# Nanobody variants against a cyanovirin-N domain-containing protein

The target is the cyanovirin-N domain-containing protein of Rhypophila decipiens.

Target sequence: MHFAAAATAAIVLMARSALASPVASPSSSVPTVAPTSVMLGEILSEAESAAKDAELAAAGVAVDESVLAFSAGDAEGSLDKRSYLGTCGSCGIATVNGEYALECRCRNSAGAVDWTRIVLNRCLANANGQLDWRRNGGFQGSCSSYVLEGNRNFQSKCRNNAGATNWAWAKNLEERIHNWNGVLGCDV

Starting nanobody, numbered sequentially along the chain: QVQLQESGGGLVQAGGSLRLSCAASGRTDGIYSDGWFRQAPGKEREFVAAISVSDGSTNYADSVKGRFTISRDNAKNTVYLQMNSLKPEDTAVYYCAAQEEVTEYSPSYYWGQGTQVTVSS

Predicted structure:
């Protein structure tokens, strides 16, 4: 190792420390305000985010860079509700502690892009073999498996009151799941 | 082999009503739900309403609750969509669908050809 490279490596390490400054993180410095009817999800930790990125890379899936070129058009500092289909990328269903979650890389009003998720049990119930919006509905207590089409049309195989288990009709997640200033949330 | 045919589409003024029909032939005992979807120009097809074969329970998209009613006439093997208080944003091609479980791992749909509904302001 050449001496100049060692000095450069130290500068790089200090720069990474400065970039990791905890109070200056744009994605965490803008508080998310939503109506009380909205069940907010969470922003993934750095470790979880790195694992997600590694998982996509291993599957040969390109990271959607379009969300990183965000223009701060509503940089007036006001939080807003946005369609996640237009302001998030790399959306899919993940299983978190046995529960299905919608996970996306979402842009906030400050232009930061972070992984966020909303656990669908917090948003959906099984109503006689069909999916319905309900706060903490816990649909997975009597539904299993899933299909997600077009990043919005969610289906699960659900037990009805007669005891039969069949695929529910598609629930359009965009009806009530939105990007709340970088955090996915459902209005239930 | 299930075949579905929609009828009843047309042009209507905002605030008006239409009733769509979906006649089915070749229906199997494996069909457990019938429904309506719609597709507006430039948009993806979206769910509108469904009705369960076993007990007639219904489910609606938020955008149509209180305005649309799905029903079924088992003797005629026909599903209806009564659309009231129509809005320009209801303009779309409306498809009836029937859902059958062909595999345990994914849903299967039979689709009609579609009927145009146009709501003018």
């Amino acid at each position: 190792m050449h001496f100049a490279a060692a000095a450069t490596a130290a500068i790089v390490l200090m720069a990474r420390s400065a970039l990791a400054s905890p109070v200056a993180s744009p994605s965490s410095s803008v508080p998310t305000v939503a109506p009380t009817s909205v069940m907010l999800g969470e922003i993934l930790s750095e470790a979880e985010s790195a694992a997600k990125d590694a998982e996509l890379a291993a599957a040969g899936v390109a990271v959607d860079e379009s969300v990183l070129a965000f223009s701060a058009g509503d940089a007036e500092g006001s939080l807003d509700k946005r369609s996640y289909l237009g302001t998030c990328g790399s959306c899919g269903i993940a299983t978190v502690n046995g529960e299905y979650a919608l996970e996306c890389r979402c842009r906030n009003s400050a232009g930061a892009v972070d992984w966020t998720r909303i656990v669908l049990n917090r948003c959906l119930a099984n109503a006689n073999g069909q999916l319905d919006w309900r706060r903490n509905g816990g649909f997975q207590g009597s539904c299993s498996s899933y299909v997600l089409e077009g990043n919005r049309n969610f289906q699960s195989k659900c037990r009805n009151n007669a005891g039969a288990t069949n695929w529910a009709w598609a629930k359009n997640l965009e009806e009530r799941i939105h990007n709340w200033n970088g955090v996915l949330g459902c209005d239930v | 082999q299930v075949q579905l045919q929609e009828s009843g589409g047309g042009l209507v003024q905002a605030g008006g009503s239409l009733r769509l029909s979906c006649a089915a032939s070749g229906r199997t005992d494996g069909i457990y739900s019938d429904g309506w979807f719609r597709q507006a120009p430039g948009k993806e097809r979206e769910f509108v309403a469904a009705i369960s074969v076993s007990d007639g329970s219904t489910n609606y998209a938020d955008s149509v609750k209180g305005r649309f009613t799905i029903s079924r006439d088992n003797a005629k093997n026909t599903v209806y969509l009564q659309m009231n208080s129509l809005k320009p944003e209801d303009t779309a091609v409306y498809y009836c669908a029937a859902q059958e479980e062909v595999t345990e791992y994914s849903p299967s749909y039979y689709w009609g050809q579609g009927t145009q509904v146009t709501v003018s302001s």

All structures and binding effects described here are computed, and none has been measured.

## Aspartate in place of Gly35

The binder's Gly35, in CDR1, just grazes target Trp169. Is aspartate here good or bad for predicted binding?

Result: Very bad. The variant has no reliable bound pose. A charged side chain probably fits poorly beside the indole ring, where glycine takes almost no room. The starting design remains the running best.

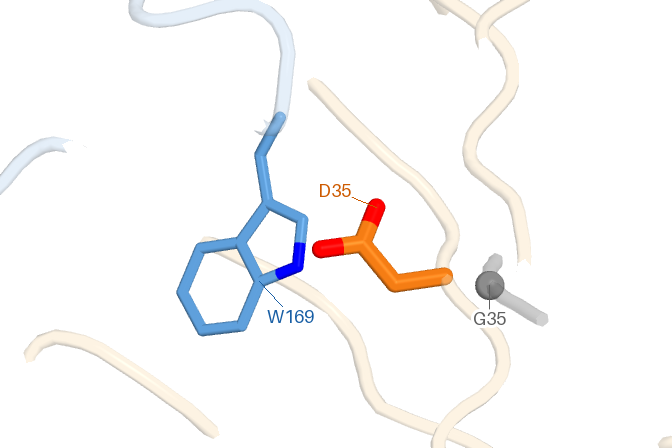
Aspartate in place of Gly35 near target Trp169, with the old residue gray, the new one orange and the target blue. Throughout, dashed lines are the polar contacts of just the one model drawn; the text follows the consensus of the predictions, so the two can differ.

## Phenylalanine in place of Pro107

Pro107, in CDR3, rests against target Gln155 and Trp167. Would the phenylalanine variant be expected to bind more weakly than the running best, or more strongly?

Result: Much more weakly, most likely. No convincing complex emerges. The aromatic ring may be too large, and the loop may also miss proline's rigidity.

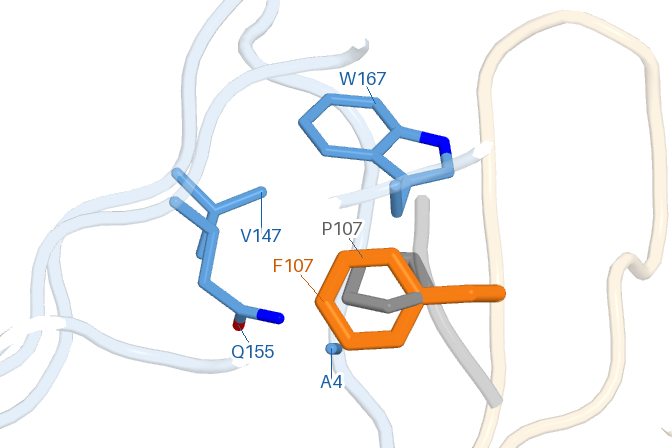
Phenylalanine in place of Pro107, with target Val147, Gln155 and Trp167.

## Histidine in place of Tyr32, tyrosine in place of Gly35

In CDR1, Tyr32 lies against target Asn166 and Trp167 and hydrogen-bonds to the latter's backbone, while Gly35 grazes target Trp169. What do these replacements do to the modelled interaction?

Result: They loosen it greatly, leaving the pose uncertain. Crowding at position 35 would fit the earlier aspartate result, although the histidine may contribute.

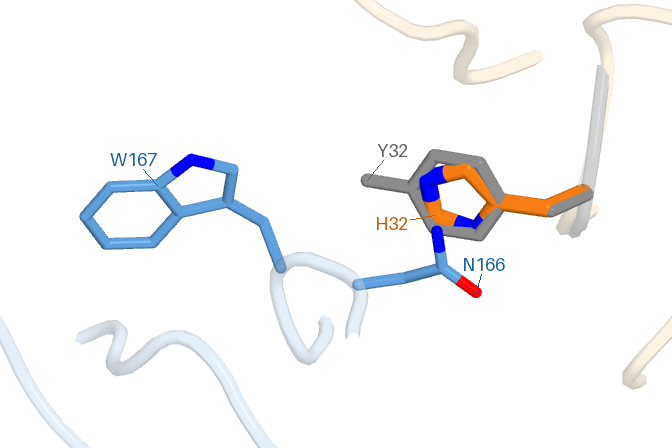
Histidine in place of Tyr32, laid onto the earlier design's pose, with target Asn166 and Trp167.

## Glycine in place of Ser57, isoleucine in place of Gln99

Ser57 in CDR2 hydrogen-bonds to target Asn128. Gln99 in CDR3 bonds to the backbone of target Trp167 and leans on Trp169. How does replacing both affect computed binding?

Result: It impairs binding, and no dependable pose is found. Neither new residue can form side-chain hydrogen bonds, so either replacement could explain the loss.

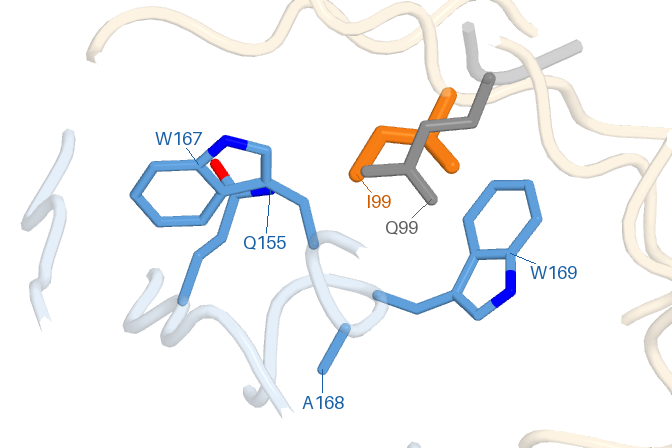
Isoleucine in place of Gln99, with target Gln155, Trp167 and Trp169.

## Phenylalanine in place of Ser33, glycine in place of Ser106

Ser33 in CDR1 touches and hydrogen-bonds to target Trp169, and Ser106 in CDR3 brushes target Trp167. In which direction does this pair shift predicted affinity?

Result: Sharply downward. The binder cannot be placed with confidence. Phenylalanine may crowd Trp169, and glycine may make CDR3 too flexible.

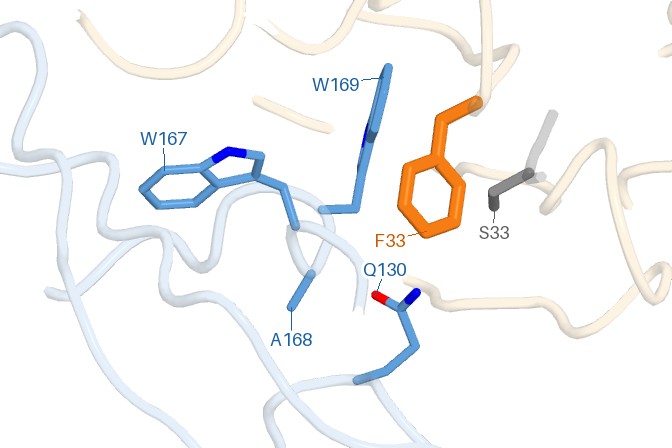
Phenylalanine in place of Ser33, with target Gln130, Trp167 and Trp169.

## Alanine in place of both Thr103 and Ser108

Neither of these CDR3 residues keeps steady contact with the target. Is the double alanine variant predicted to bind more strongly?

Result: Yes, it appears to, and it becomes the running best. Ala103 only brushes target Trp167 and Ala108 makes no lasting contact, so the contacts do not explain the gain. Both alanines are carried forward.

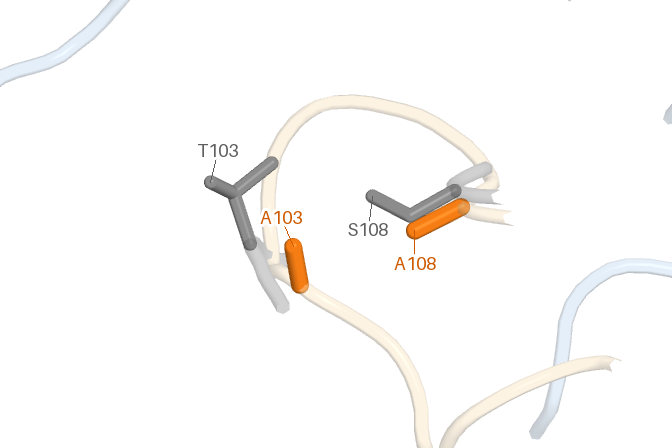
Alanine in place of Thr103 and Ser108, with no target residue near enough to draw.

## Alanine in place of Val102

Val102, also in CDR3, has no lasting contact with the target. Is alanine here good or bad for predicted binding?

Result: Neither good nor bad. Ala102 lightly touches target Trp167, apparently too little to matter, and the running best keeps valine.

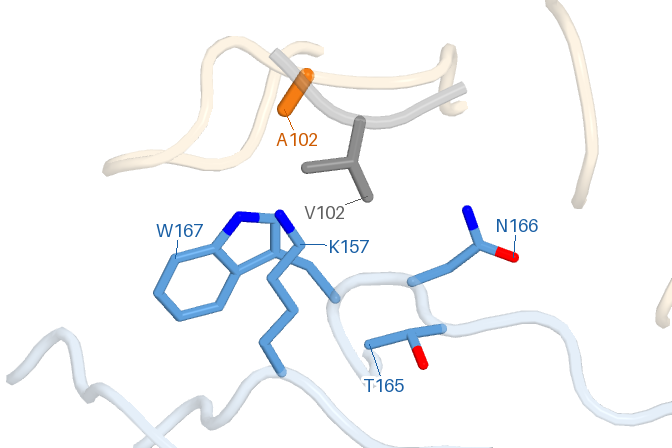
Alanine in place of Val102, with target Lys157, Thr165, Asn166 and Trp167.

## Phenylalanine in place of Ser33, arginine in place of Ser57

The binder's Ser33 and Ser57 hydrogen-bond to target Trp169 and Asn128, respectively. Would this variant be expected to bind more weakly than the running best, or more strongly?

Result: Far more weakly, most likely, with no trustworthy pose. Both variants containing Phe33 fare badly, which suggests crowding beside Trp169, though neither tests it alone.

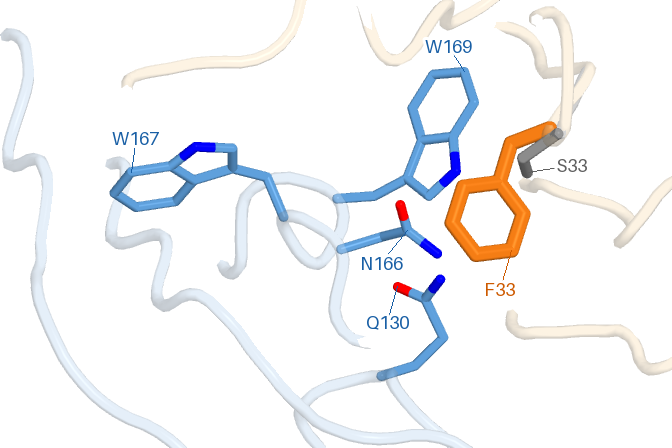
Phenylalanine in place of Ser33, laid onto the earlier design's pose, with target Gln130, Trp167 and Trp169.

## Tryptophan in place of Tyr109

Tyr109 in CDR3 hydrogen-bonds to target Gln155 and sits against Trp169. What does tryptophan do to the modelled interaction?

Result: It loosens it severely, and the pose becomes uncertain. Tryptophan is aromatic too, but it is bulkier and lacks the hydroxyl, so it probably cannot serve both target residues as tyrosine does.

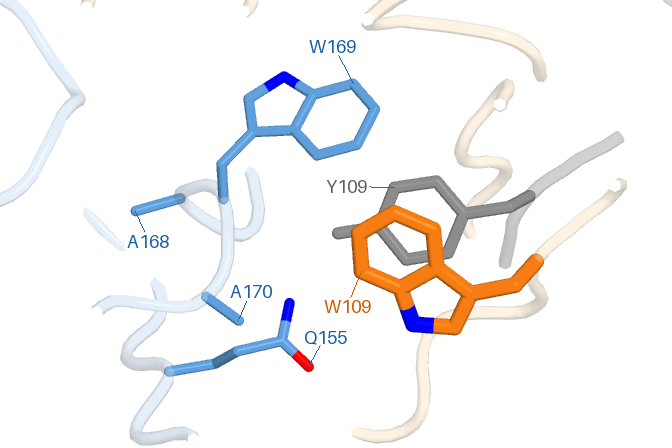
Tryptophan in place of Tyr109, with target Gln155 and Trp169.

## Aspartate in place of Val102

The running best still has Val102 in CDR3, without a steady partner on the target. How does aspartate affect computed binding?

Result: It greatly enhances binding, giving a new running best. Asp102 forms a backbone hydrogen bond with target Asn166. In the framework, Glu44 meets target Gly150, Arg45 makes a backbone bond to target Asn153, and Phe47 reaches target Ala170, while Tyr32 in CDR1 loses its bond to target Trp167. Alanine brings no such gain, so aspartate may favor a loop shape that seats the whole binder better.

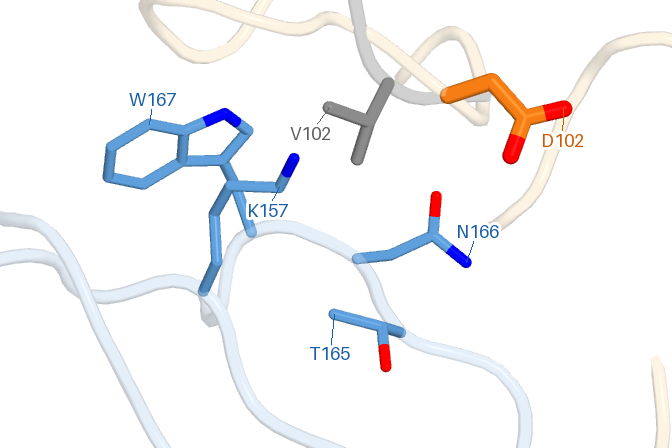
Aspartate in place of Val102, with target Lys157, Thr165, Asn166 and Trp167.

## Serine in place of Tyr105

Tyr105 in CDR3 makes only glancing contact with target Val147 and Trp167. In which direction does serine shift predicted affinity?

Result: Steeply downward. The binder's Ser105 and Tyr32 gain hydrogen bonds to target Trp167, and Glu101 gains a salt bridge to target Lys157. However, Asp102 loses its bond to target Asn166, Gln99 its bond to target Trp169, and Phe47 its contact with target Ala170. The ring at position 105 may support the loop's shape despite hardly touching the target.

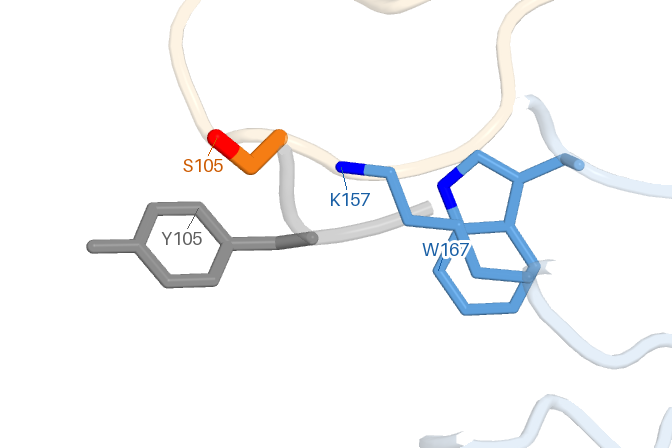
Serine in place of Tyr105, with target Lys157 and Trp167.

## Phenylalanine in place of Glu104, methionine in place of Ser106

In CDR3, Glu104 skims target Lys157 and Trp167, and Ser106 skims target Val147 and Trp167. Is this more hydrophobic variant predicted to bind more strongly?

Result: No, it appears to bind more weakly. Phe104 finds no steady partner, and Met106 touches no more than serine did. Other contacts shift much as with Ser105, including loss of the bond from Asp102 to target Asn166. The added bulk seems to rearrange the loop without improving packing.

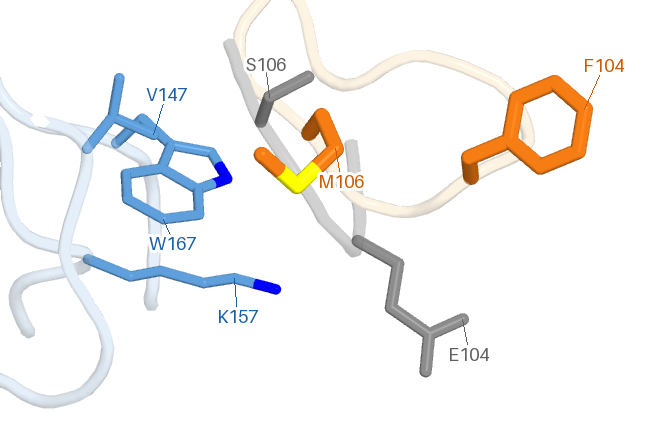
Phenylalanine in place of Glu104 and methionine in place of Ser106, with target Val147, Lys157 and Trp167.

## Tryptophan in place of Asp102, glutamate in place of Ser106

The binder's Asp102 has a backbone bond to target Asn166, and its Ser106 brushes target Val147 and Trp167. Is this pair of replacements good or bad for predicted binding?

Result: Bad. Trp102 holds no steady contact, while Glu106 keeps serine's light ones. Losing the Asn166 bond is a plausible cause, but the glutamate may share the blame.

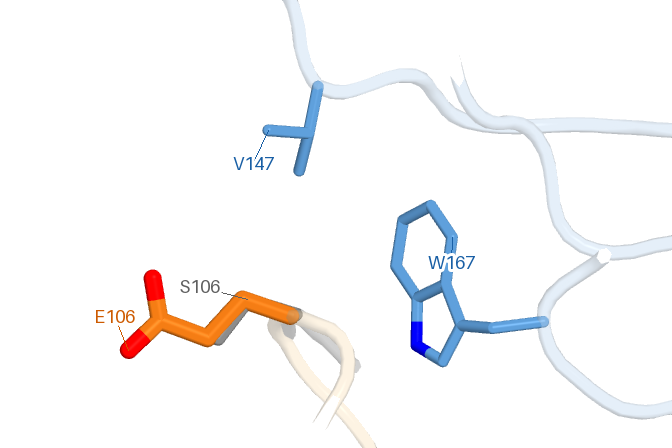
Glutamate in place of Ser106, with target Val147 and Trp167.

## Proline in place of Ala50, serine in place of Ala97

Ala50 in CDR2 and Ala97 in CDR3 both press against target Trp169. Would this variant be expected to bind more weakly than the running best, or more strongly?

Result: Much more weakly, most likely. Pro50 still meets Trp169, but Ser97 scarcely does, and Gln99 loses its bond to that residue. The binder's Asn59 also parts from target Gln130. A polar hydroxyl, a backbone constrained by proline, or both may distort the pocket around the indole.

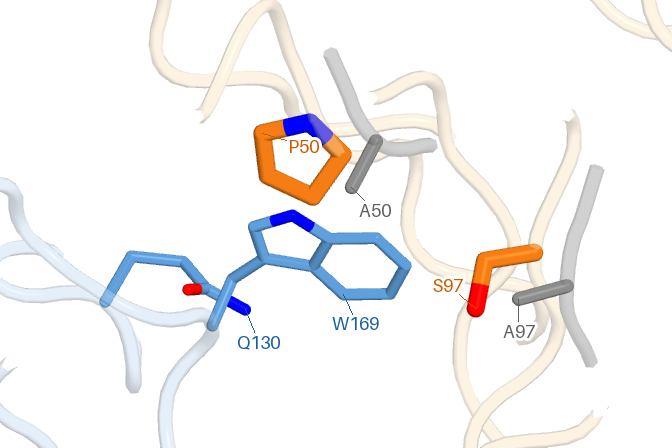
Proline in place of Ala50 and serine in place of Ala97, with target Gln130 and Trp169.

## Aspartate in place of Tyr32, glutamine in place of Tyr109

The binder's Tyr32 now hydrogen-bonds to target Asn160 and rests on Asn166. Its Tyr109 bonds to target Gln155 and rests on Trp169. What do these replacements do to the modelled interaction?

Result: They loosen it greatly. Asp32 and the backbone of the binder's Glu100 bond to Asn166, and Gln109 still touches Trp169. The bonds to Asn160 and Gln155 disappear, however, as do the Gln99 bond to target Trp169 and the Phe47 contact with target Ala170. Given the tryptophan result at position 109, losing that tyrosine probably contributes.

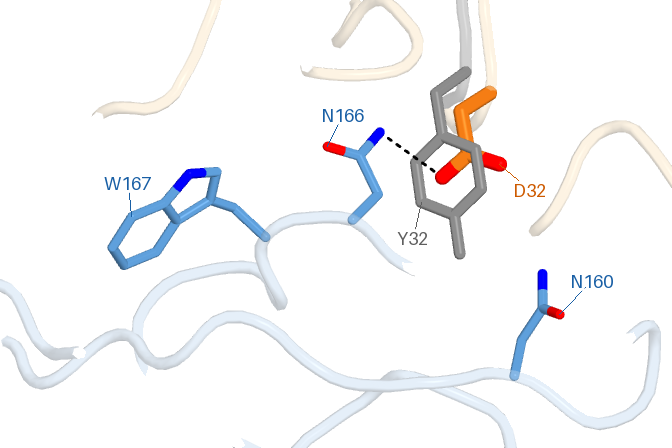
Aspartate in place of Tyr32, with target Asn160, Asn166 and Trp167.

## Asparagine in place of both Asp34 and Asp55

Asp34 in CDR1 grazes target Trp169, and Asp55 in CDR2 hydrogen-bonds to target Asn128. How does neutralizing both affect computed binding?

Result: It impairs binding severely. Asn34 still grazes Trp169, but Asn55 merely brushes target Asn128 and Asn160. Framework contacts with target Gly150 and Asn153 also vanish. The carboxylate at 55 may be the better hydrogen-bond acceptor, though an effect at 34 cannot be excluded.

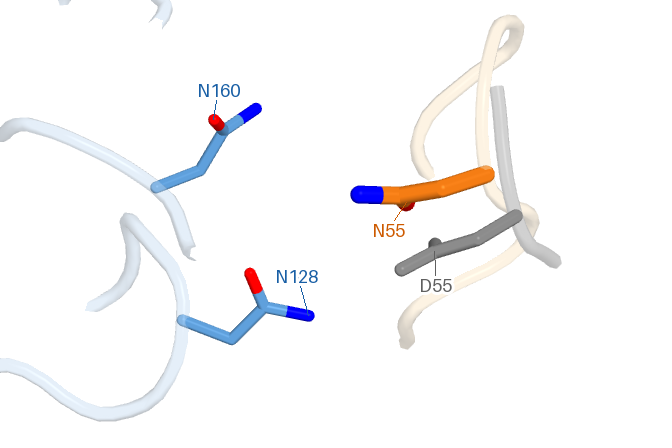
Asparagine in place of Asp55, with target Asn128 and Asn160.

## Leucine in place of Ser33, glutamate in place of Pro107

The binder's Ser33 touches and bonds to target Trp169, and its Pro107 lies against target Gln155 and Trp167. In which direction does this pair shift predicted affinity?

Result: Far downward, with no reliable pose. Leucine may crowd Trp169, while glutamate puts a flexible, charged chain where a compact ring sat. Either could be responsible.

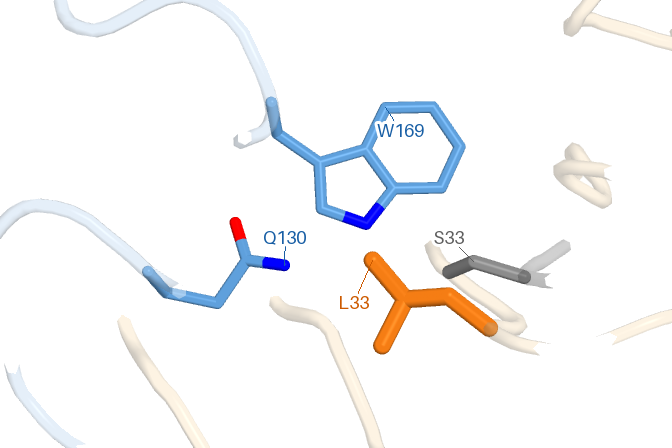
Leucine in place of Ser33, with target Gln130 and Trp169.

## Asparagine in place of Tyr32, glycine in place of Ser33

In CDR1, Tyr32 bonds to target Asn160 and rests on Asn166, while Ser33 touches and bonds to target Trp169. Is this variant predicted to bind more strongly?

Result: Yes, it appears to, and it becomes the running best. Asn32 stays against Asn166, and Gly33 only grazes Trp169. In CDR3, Glu104 and Ser106 gain backbone bonds to target Lys157 and Trp167, respectively. The binder gives up the hydrogen bonds of Tyr32 and Ser33, those from Arg45 to target Asn153 and Gln99 to target Trp169, and its contact with target Ala170. A slimmer CDR1 may let CDR3 settle closer, but neither replacement can be credited alone.

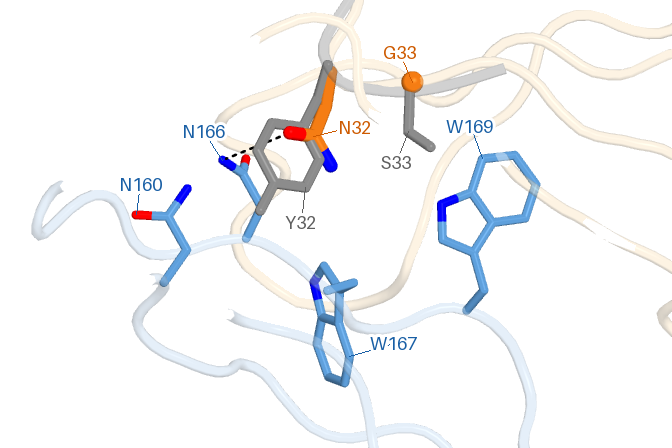
Asparagine in place of Tyr32 and glycine in place of Ser33, with target Asn160, Asn166, Trp167 and Trp169.

## The overall best and what the target wants

The best design carries Asn32, Gly33, Asp102, Ala103 and Ala108. It has a confidently modelled interface and is predicted to bind far better than the start.

Final sequence: QVQLQESGGGLVQAGGSLRLSCAASGRTDGINGDGWFRQAPGKEREFVAAISVSDGSTNYADSVKGRFTISRDNAKNTVYLQMNSLKPEDTAVYYCAAQEEDAEYSPAYYWGQGTQVTVSS

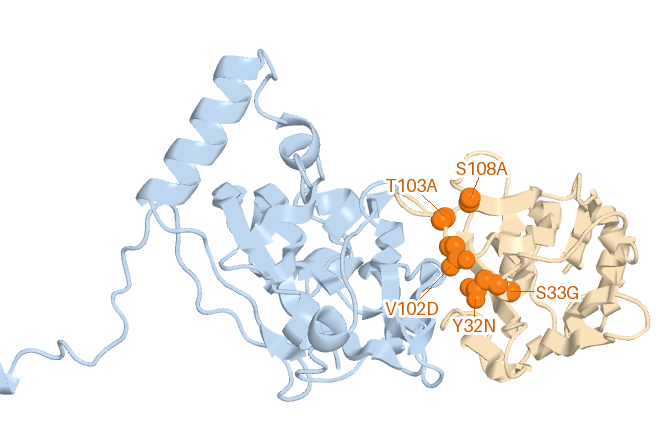
The whole final complex, with the target pale blue, the binder pale orange and side chains that differ from the start as orange spheres.

The predictions favor a binder that encloses target Trp169 with aromatic Phe37, Phe47 and Tyr109, small Ala50 and Ala97, and Gln99, with glycine at position 35 leaving room. Tyr109 also bonds to target Gln155, and compact Pro107 fits against target Val147, Gln155 and Trp167. Around this core, Asp55 bonds to target Asn128, while Glu44 and Asp62 form salt bridges with target Arg152 and Arg176, although those two bridges are not tested directly.

They also favor a CDR3 whose backbone can bond to target Lys157, Asn166 and Trp167. The best combination has aspartate at 102, alanines at 103 and 108, tyrosine retained at 105, and the small Asn32 and Gly33 pair in CDR1.

The predictions argue against aspartate at 35, phenylalanine at 107, serine at 105 and tryptophan at 109. With less certainty, because the replacements come in pairs, they also discourage bulk at 33, 35, 102, 104 and 106, disturbing the pocket alanines or Gln99, and neutralizing Asp34 and Asp55.